# Designing a minibinder for prefoldin subunit 3 from Hexamitinae

Target sequence: MELTELIVPDNYNTRGIPRAVFFENVATFVANCGDVSHSILDLENKLAQYNLMFQSLDNQRNTLRNSLPSLHNTLESLEFVQEKGEDVIFYHQLVDGIYVKARINNNKKVGIFLGSNVMVDYTVEEAKNLIQENIRNVEKQIKDCELNLEFLKEQITIIEVSVSRVFNYDVQQRKLNQTKEK

Starting binder: GLTLIERVRRAARAGKPPAEIAELILEYIFEELENGEADEEELAFWAAFLRILLPPEEIRRLAERVERRRRR

The two are predicted to dock like this:
């Protein structure tokens, strides 16, 4: 027990997700839980919690990924408007609550709806810079999700291996008890 | 414990908003604290899940709302 505590990795990753405990001594872990049945229940509860976290982060990643095509399309439209210099007014939704309203009556300004019913006029260059910054921020958030998803997969694997180790321990204990009773 | 895991799983599969899922978790946390049966490790897991679901300021506002509701 105490040796297992000494080798437990740092408690949390960067998002505050707890690290799964890798126990070296199965018998000690089972004794601390009470018996094999309680040990399995404890591990399965932790596994369920990690899986819930995984599903939530995976959904967040997919939502972020699905927002990228709209941002890229808007960037292409702004580049087209900039190159052609024609008077064009159009609307395009970027992400939740942000719309591009391009007005080119003087060939250099677009209106961007920034959410909360705020719209600000920008030059085409200012609008492009804002969209590019949004793309970079979304990509950064996707990368962060992916790192945490990889971390969660590692914790899930540790728990799954631990379940197998407890199961094998139980089989060995039953064999020992059968031998003693003979 | 097991009931909350199943309720959260069901809500997530149904596509419930993150704030609604966070509310389920906060109700559980307050109940366990009030009953004096709080398991520190379990609460740390649920706190981490709350941080995945919502920004910190939204968690605080939602927690205040849930706590106020429970005083009745």
């Amino acid at each position: 027990m105490e040796l297992t505590e000494l080798i437990v990795p740092d408690n949390y990753n960067t998002r505050g997700i707890p690290r799964a405990v890798f126990f070296e001594n199965v018998a000690t872990f089972v004794a601390n839980c009470g018996d094999v049945s309680h040990s399995i229940l404890d591990l399965e509860n932790k596994l369920a919690q990690y899986n819930l976290m995984f599903q939530s982060l995976d959904n967040q990643r997919n939502t972020l990924r699905n927002s990228l095509p709209s941002l890229h399309n808007t960037l292409e439209s702004l580049e087209f408007v900039q190159e052609k210099g024609e008077d064009v007014i159009f609307y395009h939704q970027l992400v939740d609550g942000i719309y591009v309203k391009a007005r080119i009556n003087n060939n250099k300004k677009v209106g961007i709806f920034l959410g909360s019913n705020v719209m600000v006029d920008y030059t085409v260059e200012e609008a492009k810079n804002l969209i590019q910054e949004n793309i970079r921020n979304v990509e950064k958030q996707i990368k962060d999700c992916e790192l945490n998803l990889e971390f969660l997969k590692e914790q899930i694997t540790i728990i799954e291996v631990s379940v197998s180790r407890v199961f094998n321990y139980d089989v060995q204990q039953r064999k020992l008890n059968q031998t003693k009773e003979k | 414990g097991l009931t909350l895991i199943e309720r959260v799983r069901r809500a997530a599969r149904a596509g419930k908003p993150p704030a609604e899922i966070a509310e389920l978790i906060l109700e559980y946390i307050f109940e366990e604290l009030e009953n004096g049966e709080a398991d520190e490790e379990e609460l740390a897991f649920w706190a981490a899940f709350l941080r995945i679901l919502l920004p910190p300021e939204e968690i605080r506002r939602l927690a205040e709302r849930v706590e106020r509701r429970r005083r009745r």

All structures and binding effects described here were predicted by computation, not measured.

## p.Leu2Val and p.Glu42Asp

In this mutant, predicted recognition of the target was essentially intact. Shortening the binder's loop residue Leu2 removed glancing contacts with target Leu41 and Asn45, while Asp42 in helix 3 hydrogen-bonded to target Gln49, which glutamate had only brushed. The changes may have been minor or offsetting. The starting design remained the current lead.

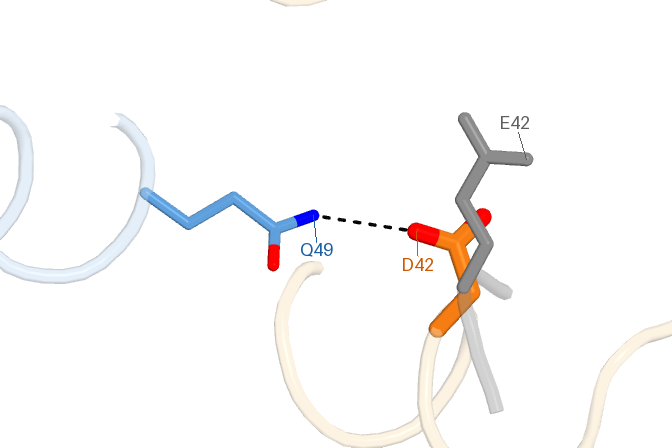
The p.Glu42Asp edit beside target Gln49, with the old side chain gray, the new one orange and the target blue. These views use one predicted model apiece and draw its polar contacts as dashes; the discussion ignores those that don't recur across predictions.

## p.Phe45His and p.Ala48Met

Where these edits were made, predicted affinity fell steeply. In binder helix 3, Phe45 had rested against target Pro18, Gln49, Tyr50 and Met53, and Ala48 had skimmed the target's Gly16–Pro18 loop. The mutant could not be placed reliably, so crowding by the larger methionine or a poor histidine fit remained conjecture.

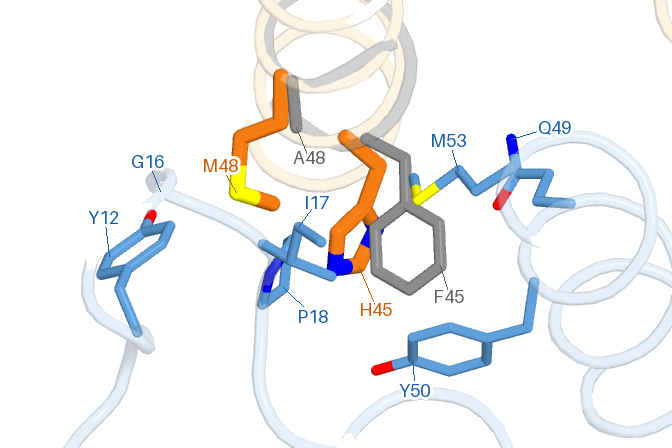
The p.Phe45His and p.Ala48Met edits, laid onto the earlier pose near target Gly16, Ile17, Pro18, Tyr50 and Met53.

## p.Ile5Val and p.Trp46Tyr

This mutant was predicted to associate less readily than the current lead. Binder Ile5, in helix 1, had contacted target Asn45, Ala48, Gln49 and Leu52, the last shared with Trp46 of binder helix 3. Both replacements were smaller and perhaps loosened the packing, although no dependable complex emerged to show it.

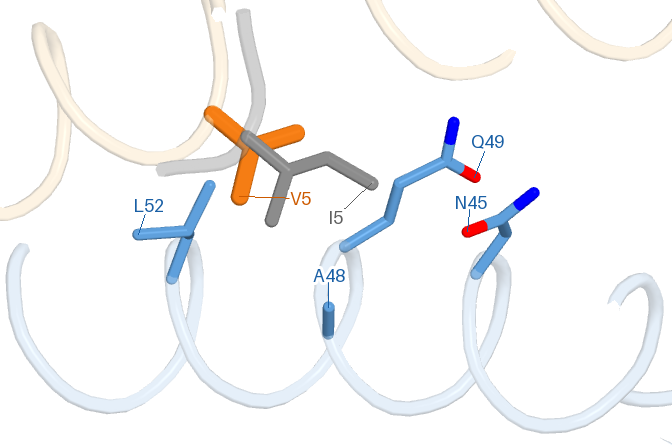
The p.Ile5Val edit with target Asn45, Ala48, Gln49 and Leu52.

## p.Leu2Gln and p.Phe49Tyr

These edits appeared to leave modelled affinity higher. Tyr49, in binder helix 3, kept phenylalanine's contacts with target Leu52 and Met53 and turned simple packing against target Ser56 into a hydrogen bond. Binder Gln2 made the same faint contacts as leucine. Tyrosine plausibly suited a hydrophobic patch with a polar rim, and both edits entered the current lead.

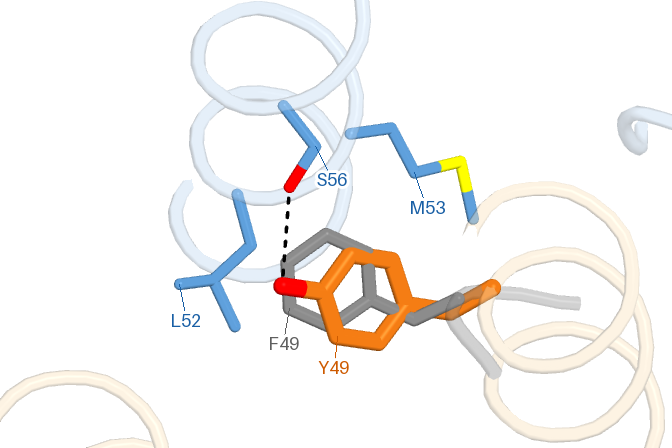
The p.Phe49Tyr edit with target Leu52, Met53 and Ser56.

## p.Phe30Tyr and p.Phe45Gln

In this mutant, predicted recognition was better, and both edits were kept. Binder Gln45 gave up phenylalanine's contact with target Met53 but still met Pro18, Lys46, Gln49 and Tyr50, a largely polar group that may have welcomed an amide. In binder helix 2, Tyr30 lost a marginal contact with target Met1. Elsewhere, binder Glu41 gained packing against target Lys46, and binder Ile5 left target Gln49.

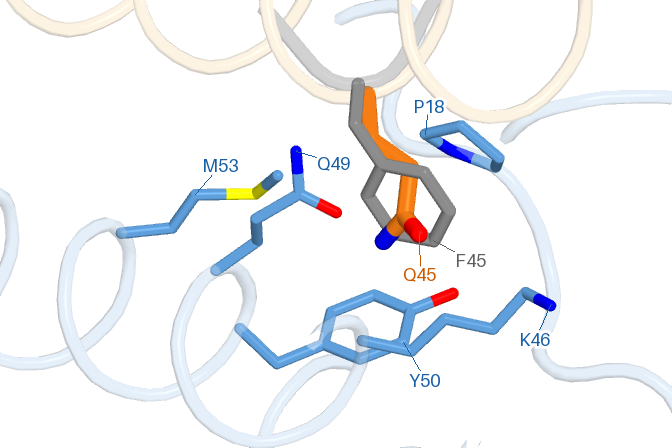
The p.Phe45Gln edit with target Pro18, Lys46, Gln49, Tyr50 and Met53.

## p.Val8Ile and p.Tyr49Pro

With these edits, computed affinity dropped sharply, and the binding geometry became uncertain. Binder Val8, in helix 1, had adjoined target Leu52. Proline at binder position 49 removed the ring and hydroxyl that had served target Leu52, Met53 and Ser56; lacking a backbone amide hydrogen, it probably also disturbed helix 3.

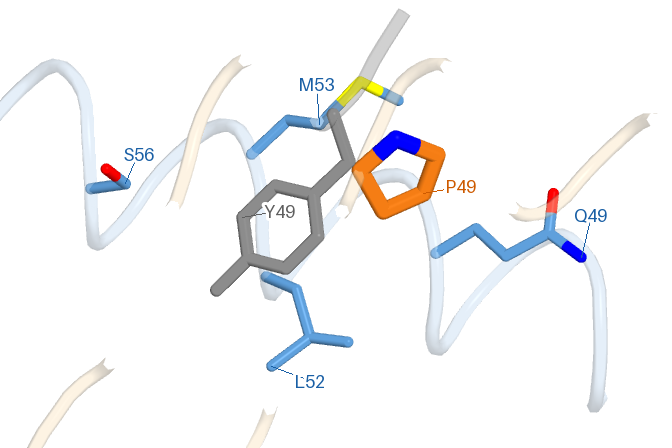
The p.Tyr49Pro edit with target Gln49, Leu52, Met53 and Ser56.

## p.Trp46His and p.Arg51Gln

This mutant was expected to associate far less readily than the current lead. In binder helix 3, Trp46 had covered target Gln49 and Leu52, and Arg51 had hydrogen-bonded to the backbone of target Gly16. A smaller ring and a shorter donor may have weakened both sites, but no trustworthy arrangement was obtained.

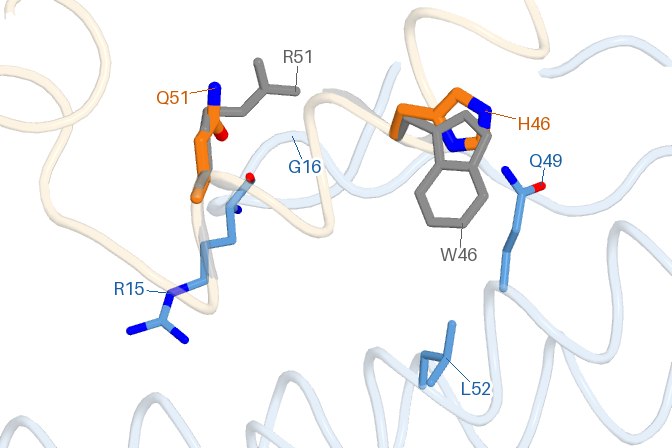
The p.Trp46His and p.Arg51Gln edits, laid onto the earlier pose near target Arg15, Gly16, Gln49 and Leu52.

## p.Arg51His and p.Ile52Trp

It seemed that these edits left predicted affinity much lower. Binder Ile52, also in helix 3, had nestled against target Met53 and Leu57, its backbone hydrogen-bonded to target Gln60. Tryptophan was possibly too bulky there, and histidine too short to replace arginine's bond to target Gly16. The new contacts could not be assigned.

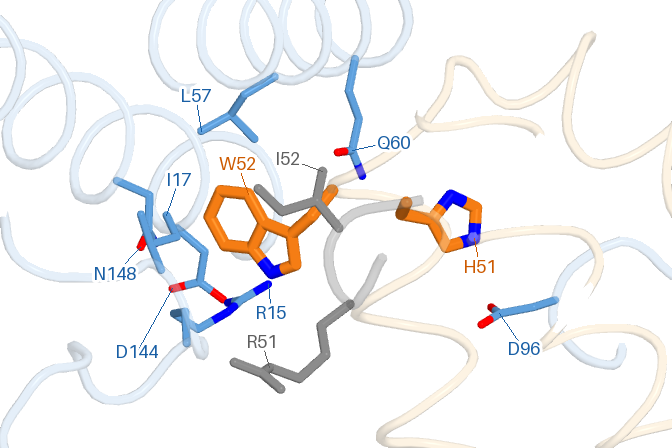
The p.Arg51His and p.Ile52Trp edits with target Arg15, Ile17, Leu57 and Gln60.

## p.Arg9Glu and p.Tyr49Phe

In this mutant, modelled recognition was poorer. Glu9, in binder helix 1, settled against target Leu52, which arginine had only grazed. Binder Phe49 still met target Leu52 and Met53 but lost the hydrogen bond to Ser56. Packing also lapsed between binder Gln2 and target Leu41, and between binder Ala48 and target Met53. The result again suggested a preference for tyrosine, without isolating it.

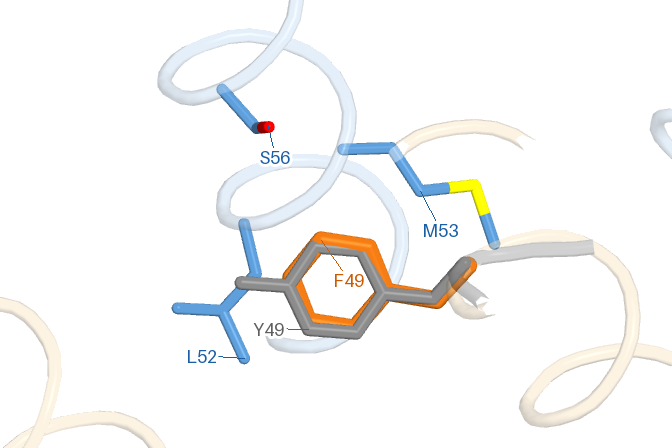
The p.Tyr49Phe edit with target Leu52, Met53 and Ser56.

## p.Glu42Tyr and p.Arg51Asn

Where this pair was introduced, predicted affinity fell a long way. Binder Tyr42 improved on glutamate's slight contact, lying against target Asn45 and Gln49 with a backbone hydrogen bond to the latter. However, binder Asn51 lost arginine's bond to target Gly16, and binder Gln2, Ile5 and Ala48 each lost packing. The new aromatic contacts apparently could not compensate.

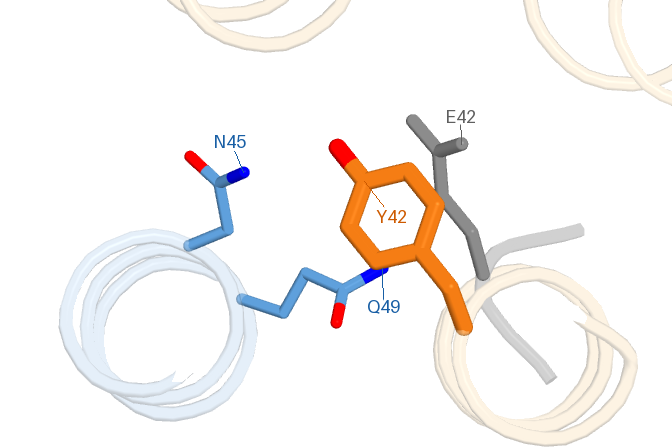
The p.Glu42Tyr edit with target Asn45 and Gln49.

## p.Arg51Leu and p.Leu53Ala

This mutant was computed to associate much less readily than the current lead, with no well-defined placement. Leucine's side chain could not donate the hydrogen bond that binder Arg51 had given target Gly16. Binder Leu53 had scarcely reached target Ser56, so any cost of alanine there may have arisen within the binder's own fold.

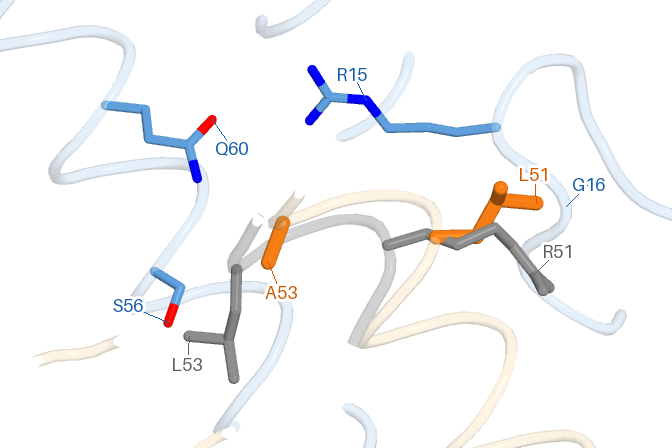
The p.Arg51Leu and p.Leu53Ala edits, laid onto the earlier pose near target Arg15, Gly16, Ser56 and Gln60.

## p.Gln45Asn and p.Ala48Asn

These edits appeared to leave computed affinity far lower. Asparagine may have been too short to span target Pro18, Lys46, Gln49 and Tyr50 as binder Gln45 had, yet too large and polar for binder Ala48's place against target Pro18 and Met53. The modelled complex was too uncertain to distinguish these explanations.

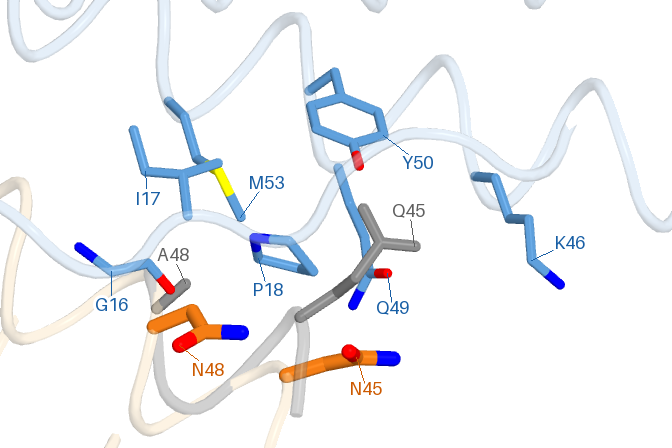
The p.Gln45Asn and p.Ala48Asn edits with target Pro18, Lys46, Gln49, Tyr50 and Met53.

## p.Gln45Asp and p.Ile52Val

In this mutant, predicted recognition was much poorer. Binder Asp45 exchanged glutamine's broad packing for a salt bridge to target Lys46. Binder Val52 kept isoleucine's contacts and added target Ile17, but binder Ile5, Glu41 and Trp46 lost packing against target Asn45, Lys46 and Leu52, respectively. The ion pair was perhaps a poor substitute for a close fit.

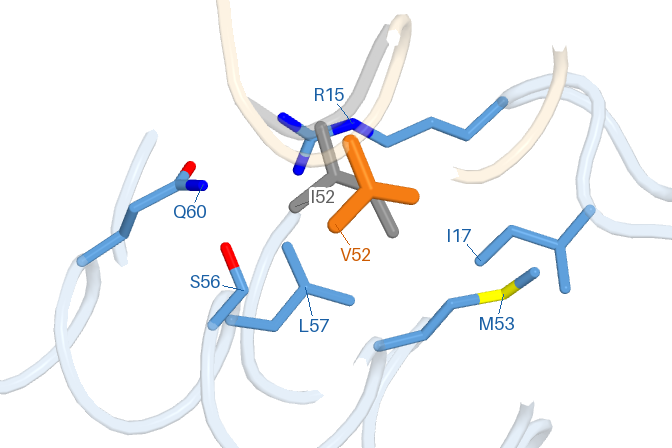
The p.Ile52Val edit with target Ile17, Met53, Leu57 and Gln60.

## p.Arg9Val and p.Ile29Leu

Where these edits were made, predicted affinity climbed, and the mutant became the current lead. Binder Val9 replaced arginine's fleeting contact with hydrophobic packing against target Leu52. In binder helix 2, where Ile29 had lacked a stable partner, Leu29 joined Tyr30 and Leu33 around target Leu3. Binder Ile5 regained target Gln49, while binder Gln2 left target Leu41. Better burial of the target's leucines was a likely reason, though neither edit was tested alone.

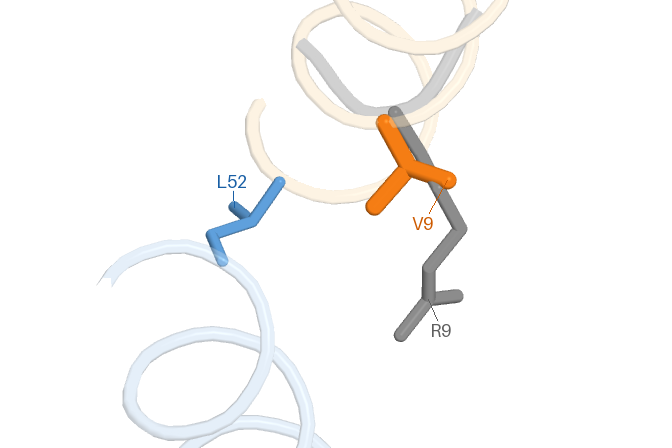
The p.Arg9Val edit beside target Leu52, with the old binder laid onto the new pose.

## p.Leu29Ser and p.Ile52Tyr

This mutant was predicted to associate far less readily than the current lead. Serine removed the binder's hydrophobic Leu29 from beside target Leu3, while tyrosine put a large ring where binder Ile52 had fitted target Met53 and Leu57. Either could have been harmful; the binding mode was unresolved.

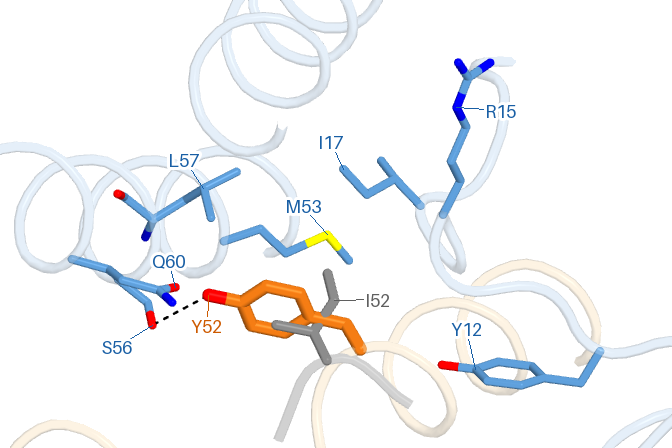
The p.Ile52Tyr edit with target Ile17, Met53, Leu57 and Gln60.

## p.Tyr49Ile and p.Ile52Ser

It seemed that this pair left modelled affinity much lower. Binder Tyr49 and Ile52 had together covered target Leu52, Met53 and Leu57. Losing the ring and introducing a small polar residue presumably exposed that hydrophobic strip, although no reliable structure confirmed this.

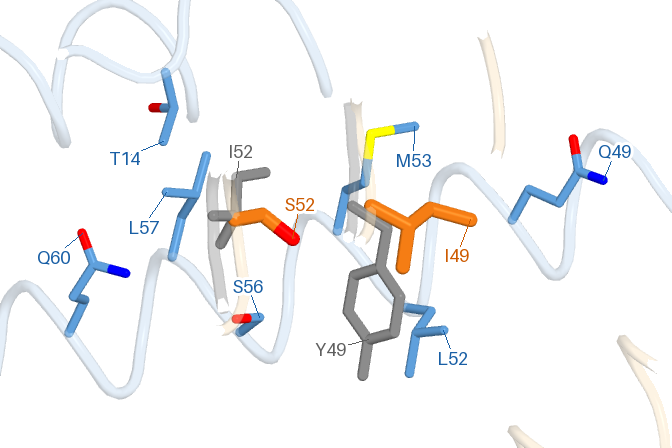
The p.Tyr49Ile and p.Ile52Ser edits with target Leu52, Met53, Ser56, Leu57 and Gln60.

## The resulting design

The best design carried p.Leu2Gln, p.Arg9Val, p.Ile29Leu, p.Phe30Tyr, p.Phe45Gln and p.Phe49Tyr. It was predicted to bind far better than the starting binder, through a confidently modelled interface.

Final binder: GQTLIERVVRAARAGKPPAEIAELILEYLYEELENGEADEEELAQWAAYLRILLPPEEIRRLAERVERRRRR

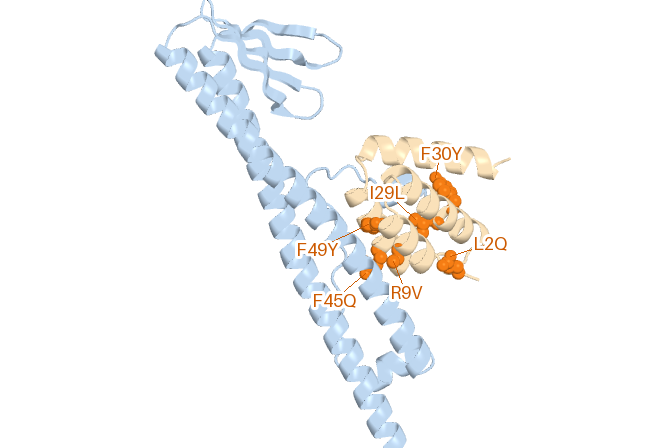
The whole final complex, with the target pale blue, the binder pale orange and side chains that differ from the start as orange spheres.

## What the predictions favored

Because edits came in pairs, preferences at single positions remained inferences. Binder helix 3 carried the core of the interface. The predictions favored glutamine at 45, finally hydrogen-bonded to target Tyr50, a small alanine at 48, and tyrosine at 49 and isoleucine at 52 over target Leu52, Met53 and Leu57. Tyrosine's bond to target Ser56 was absent from the final model, so it may not have been essential. Binder Glu41 paired with target Lys46, while binder Arg51, a long hydrogen-bond donor, reached the backbones of target Ile7, Arg15 and Gly16.

Around that core, the predictions favored nonpolar cover. Binder Ile5, Val8 and Val9 lined the target helix from Asn45 to Leu52, and binder Leu29, Tyr30 and Leu33 surrounded target Leu3. Binder helices 3 and 4 also engaged target Leu6, Ile7 and Val8, although binder Glu67 lay near target Glu2, an untested possible repulsion.

The binder changes to avoid, on these predictions, were replacing Arg51, putting histidine or a shorter side chain at 45, shrinking Trp46, enlarging Ala48, removing the ring at 49, and making position 52 aromatic or polar.